User: The target is a DUF4142 domain-containing protein from Pedobacter.

Target sequence: MKKILLISTIAIGALSFQACQTADKKSSTLKDSVGGDTTMVNGNHVTGSESTQSGLDESGSTFLRKAAVGGIMEVEASKIAIKNASNQEVKNFAAKMLEDHSKANAELKELARNKKVITPEALPADDQIHIDAMKKLTGAEFDKHYIGMMVTDHDKTVALFKEGSANRDADLKQWATKTLSVIEEHDEIAKKIALSLK

Starting minibinder: GLSEEEKDEAWIMSFVKANKAKRAVAGIEDLRLQRRELEKKIRKLMKEVPEEVAEDVAEMFEEELDNFMRAMRREQERRRRGGGPR

How does this design sit?

Reply: Mainly along its first helix. Binder W11, I12, F15 and V16 cover a patch around target I82, A95 and L98. Binder D8 and E9 form salt bridges with target K83 and K79, while binder K20 and R23 pair with target E99. Binder R23 also lies against the like-charged target K96, binder N19 hydrogen-bonds to target N92, and binder F68, on helix 3, touches target C20. Every structure and binding effect here is computed, not measured.

User: Tell me if Q34L+E64Q compromises binding.

Reply: Yes, predicted binding is compromised. Neither Q34 on helix 2 nor E64 on helix 3 has a steady target contact, yet the variant cannot be placed reliably. The contacts don't explain the loss. The starting design remains the baseline, our best so far.

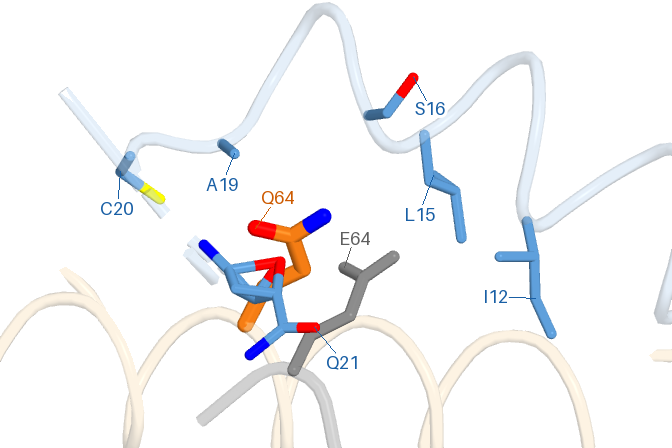
Binder change E64Q with target S16, C20 and Q21, showing the old side chain in gray, the new in orange and target residues in blue. In every panel, a dashed line is a polar contact in that particular model; the description keeps to bonds found in a majority of the models.

User: Verdict on F15Y+K20R?

Reply: Predicted to be neutral, so the baseline stays. Binder F15 rests on target I82, K91 and A95, and binder K20 pairs with target E99. Keeping an aromatic ring and a positive charge may preserve those roles, but the variant's placement is too uncertain to tell.

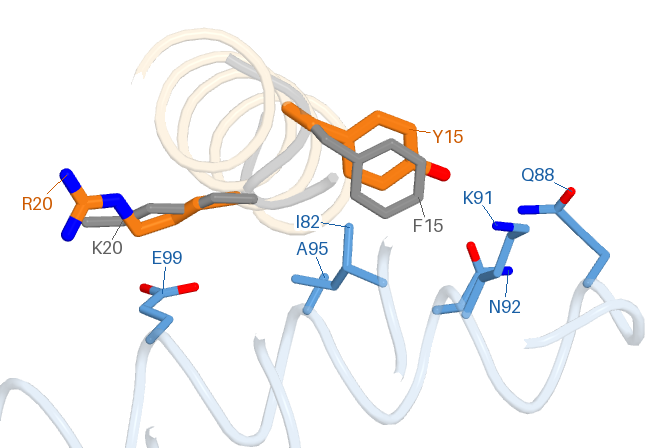
F15Y+K20R with target I82, K91, A95 and E99.

User: Say we engineer E64S+F68Y into the binder. Gain, loss, or no real change?

Reply: No real change in computed binding. Binder Y68 keeps the contact with target C20 and adds S16 and F17, which binder S64 just grazes. Binder M46 and V49 also reach target K3. These extra contacts bring no clear benefit, and neither change is kept.

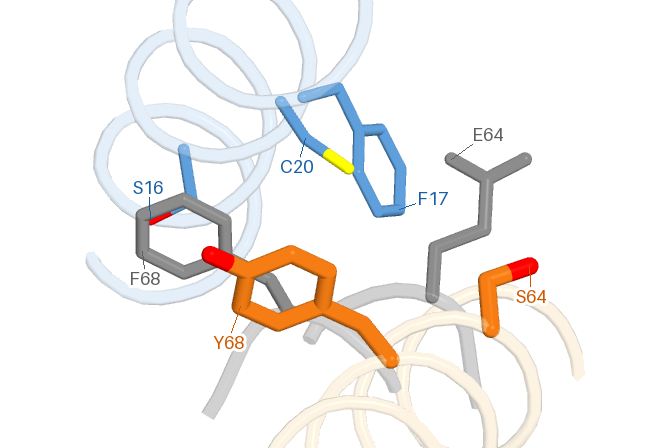
E64S+F68Y with target S16, F17 and C20.

User: Would V16P+L65V be a stronger or a weaker candidate?

Reply: Weaker, the prediction suggests, so it is dropped. Binder V16 nestles against target A95, L98 and E99, while binder L65 has no steady partner. The variant has no dependable pose. Proline may distort the main binding helix, though this round doesn't separate the changes.

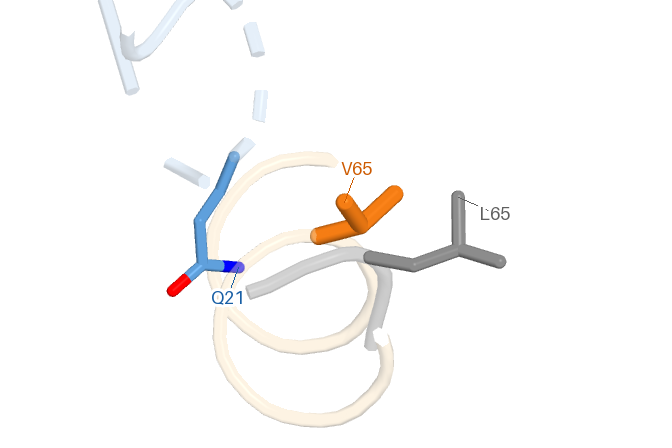
L65V with target Q21.

User: Tell me if E52T+V53W compromises binding.

Reply: No, predicted binding is about the same, and the baseline stands. Both residues sit in a binder loop without lasting target contacts, which may explain the tolerance. The variant's pose is uncertain, so I can't assign the tryptophan a partner.

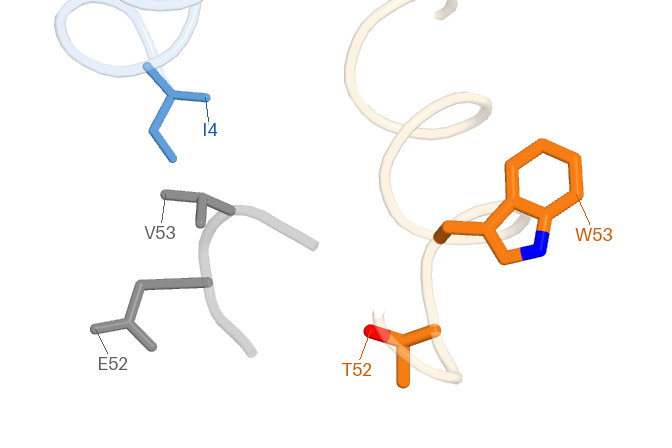
E52T+V53W with target I4.

User: Verdict on I42M+E64T?

Reply: Strongly beneficial in the prediction, and this becomes the baseline. Neither position, on helices 2 and 3, holds the target before or after. The pose shifts, binder N19 loses its original hydrogen bond to target N92, and binder R23 stops leaning on target K96. Altered packing within the binder is a possible cause, but the contacts don't account for the gain.

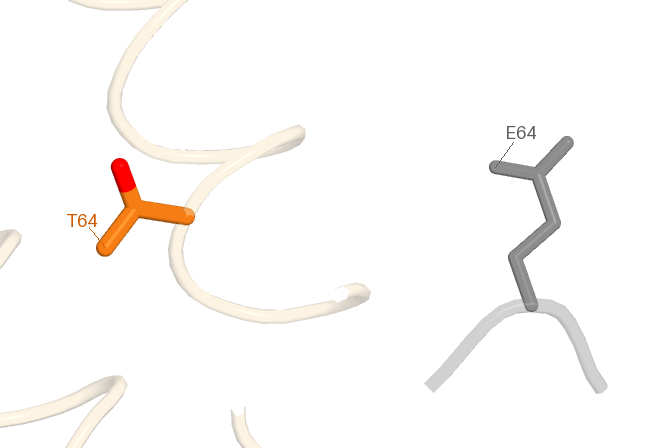
E64T, with no target residue near enough to draw.

User: Say we add E48L+E52Q. Gain, loss, or no real change?

Reply: A large predicted loss, so neither is kept. Binder E48, on helix 2, has no steady contact, and binder E52 only brushes target K2. The variant lacks a reliable pose. Removing negative charge might reduce attraction to the target's lysines, but such sparse contacts explain little.

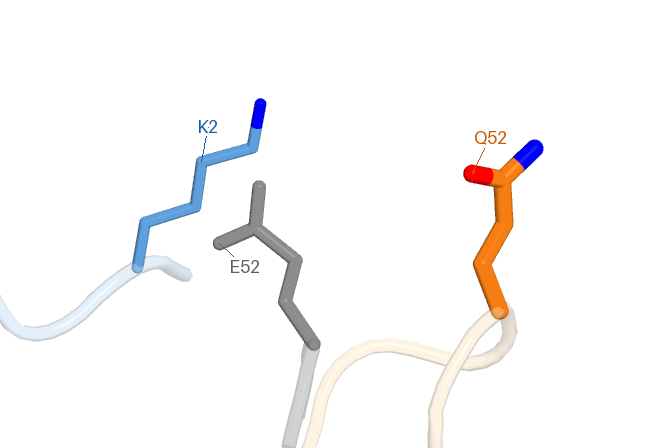
E52Q with target K2.

User: Would D8E+E9Q make a stronger or a weaker candidate?

Reply: Much weaker, by prediction, and the baseline holds. Binder D8 and E9 pair with target K83 and K79, whereas the variant can't be placed with confidence. Position 8 stays acidic but position 9 loses its charge, so the bridge to K79 is the likelier casualty.

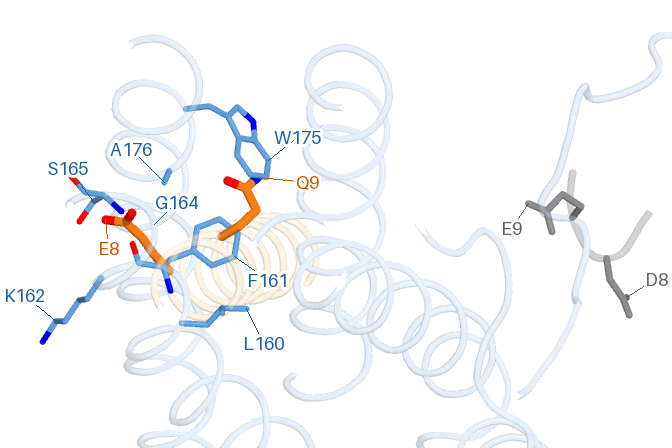
D8E+E9Q with target residues including F161, K162 and W175.

User: Tell me if E9W+V16Y compromises binding.

Reply: Yes, modelled binding suffers badly, and the pair is discarded. Tryptophan cannot replace binder E9's salt bridge to target K79, and tyrosine may be too bulky where binder V16 meets target A95, L98 and E99. No trustworthy pose emerges, and either change could be responsible.

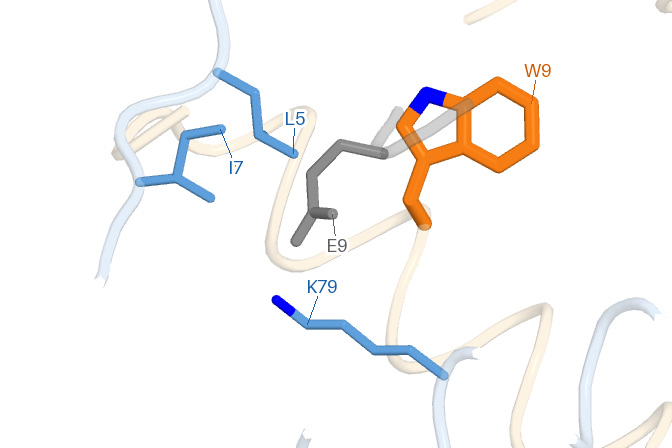
E9W with target L5, I7 and K79.

User: Verdict on F15Y+K20R, now on this baseline?

Reply: Again neutral in the prediction, and not adopted. In a shifted pose, binder Y15 keeps target I82 and A95, gives up K91 and hydrogen-bonds to Q88. Binder R20 retains the salt bridge to target E99 but loses the packing against it. These trades appear to balance.

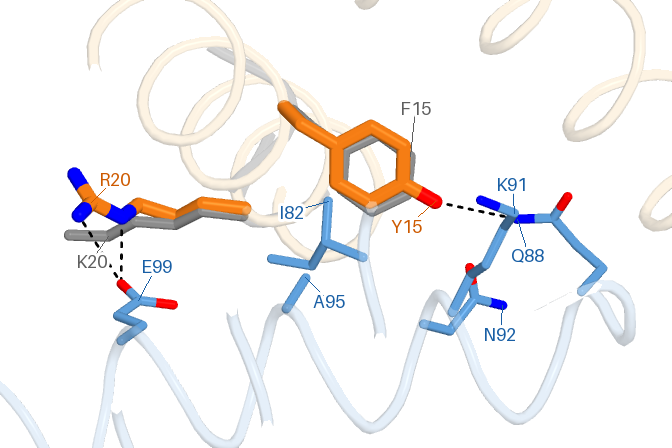
F15Y+K20R with target I82, Q88, A95 and E99.

User: Say we introduce I12E+V16F. Gain, loss, or no real change?

Reply: A large computed loss, leaving the baseline in place. Binder I12 lies against target I82 and K83, so glutamate would put a charge into a largely nonpolar contact. Phenylalanine may crowd binder V16's spot by target A95, L98 and E99. With the new pose unresolved, both explanations are inferences.

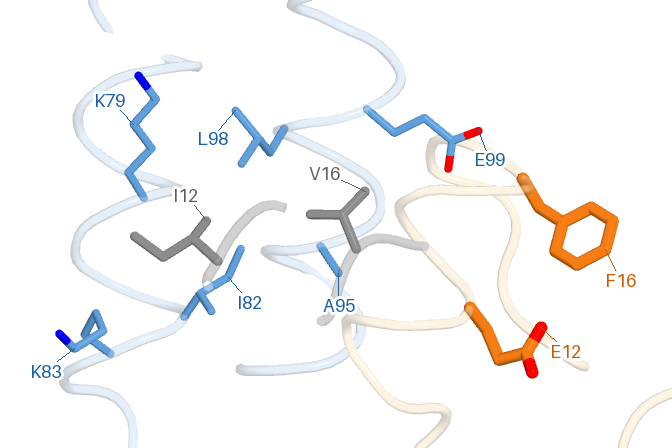
I12E+V16F with target I82, K83, A95, L98 and E99.

User: Would A10S+N19H be a stronger or a weaker candidate?

Reply: It is expected to be far weaker, so it is set aside. Binder A10 has no steady partner, but binder N19 touches target A95 and, in this baseline, hydrogen-bonds to the backbone of target N92. The larger histidine may not fit that geometry, though there is no reliable pose to check and A10S may contribute.

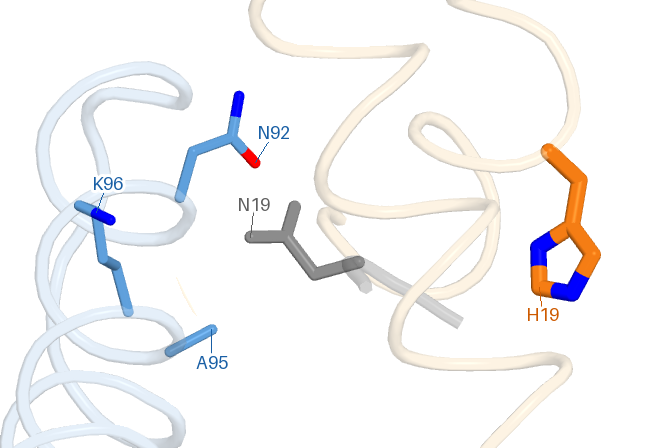
N19H with target N92, A95 and K96.

User: Tell me if W11F+E48W compromises binding.

Reply: Yes, predicted binding weakens, and the baseline stays. Binder W11 rests on target K83 in the baseline, and the smaller F11 makes no lasting contact. Binder W48 picks up target M1, and binder D8 gains packing against K83, but these apparently don't compensate.

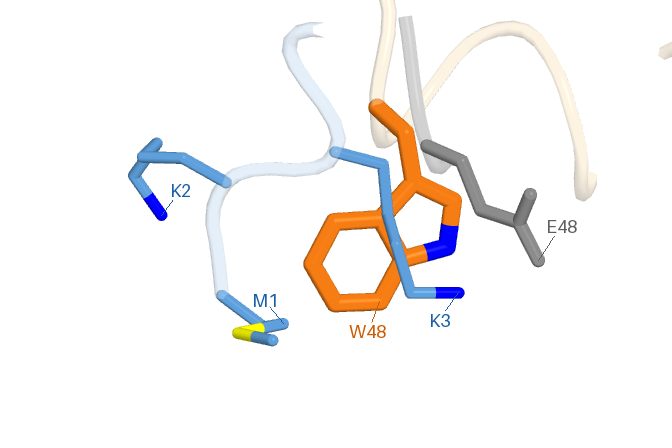
E48W with target M1, K2 and K3.

User: Verdict on D8E+T64E?

Reply: Highly beneficial for predicted binding, making it the new baseline. Binder E8 keeps the salt bridge to target K83 and now packs against it too, plausibly thanks to its extra methylene. The pose shifts, the restored binder E64 hydrogen-bonds to target Q88 where T64 had no partner, and binder N19 regains its original bond to target N92. Neither change can take sole credit.

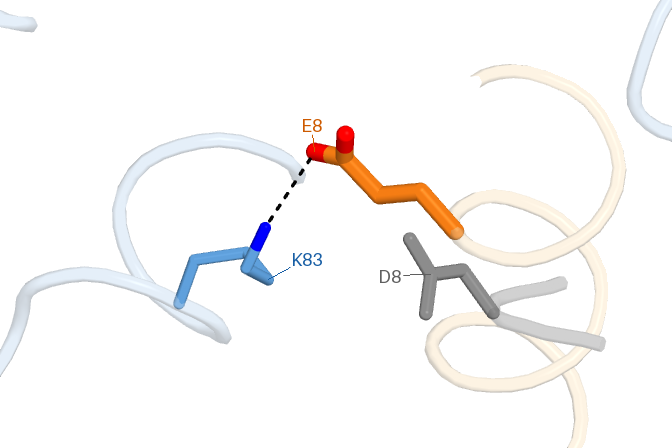
D8E with target K83.

User: Say we build in L2D+P50N. Gain, loss, or no real change?

Reply: A large loss in modelled binding, so both are rejected. These binder loop residues have no steady target contacts, and the variant has no convincing placement. Losing proline might loosen its loop, but the contacts offer no explanation.

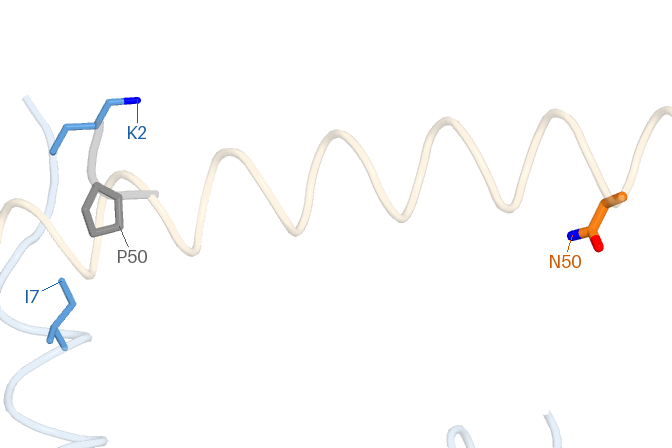
P50N with target K2 and I7.

User: Which design is best overall?

Reply: The one carrying D8E+I42M, predicted to bind far better than the start, with a confidently modelled interface. It comes from I42M+E64T followed by D8E+T64E, which returns position 64 to glutamate.

Final sequence: GLSEEEKEEAWIMSFVKANKAKRAVAGIEDLRLQRRELEKKMRKLMKEVPEEVAEDVAEMFEEELDNFMRAMRREQERRRRGGGPR

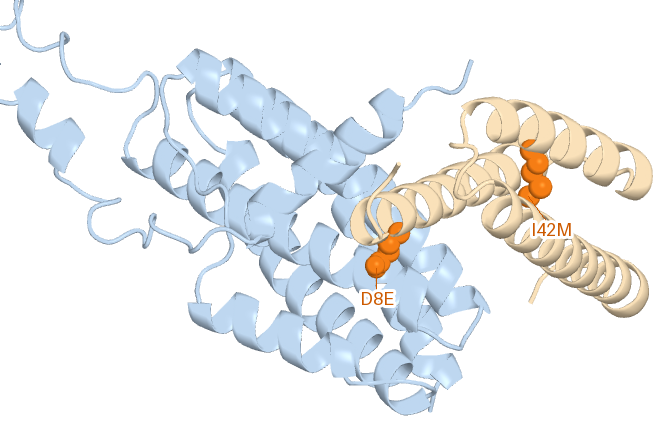
The final complex, with the target pale blue, the binder pale orange and the side chains changed by D8E+I42M as orange spheres.

User: What does this target want from a binder?

Reply: The predictions favor a helix with a nonpolar middle and charged flanks. Binder I12, F15 and V16 cover target I82, A95 and L98. On one flank, acids at binder positions 8 and 9 meet target K83 and K79, with glutamate at both in the best design. On the other, binder K20 and R23 meet target E99. Around the edges, binder N19 and K22 hydrogen-bond to target N92, binder E64 and N67 do so to target Q88, and binder E9 and M13 touch target I10.

Within the binder, tyrosine at 15 with arginine at 20 is tolerated, and M42 belongs to the best design without any direct contact. The predictions argue against removing the acid at 9, shrinking W11, charging position 12, putting proline or an aromatic ring at 16, or placing histidine at 19. Since every change comes paired, these are inferences, and even positions with no target contact deserve caution.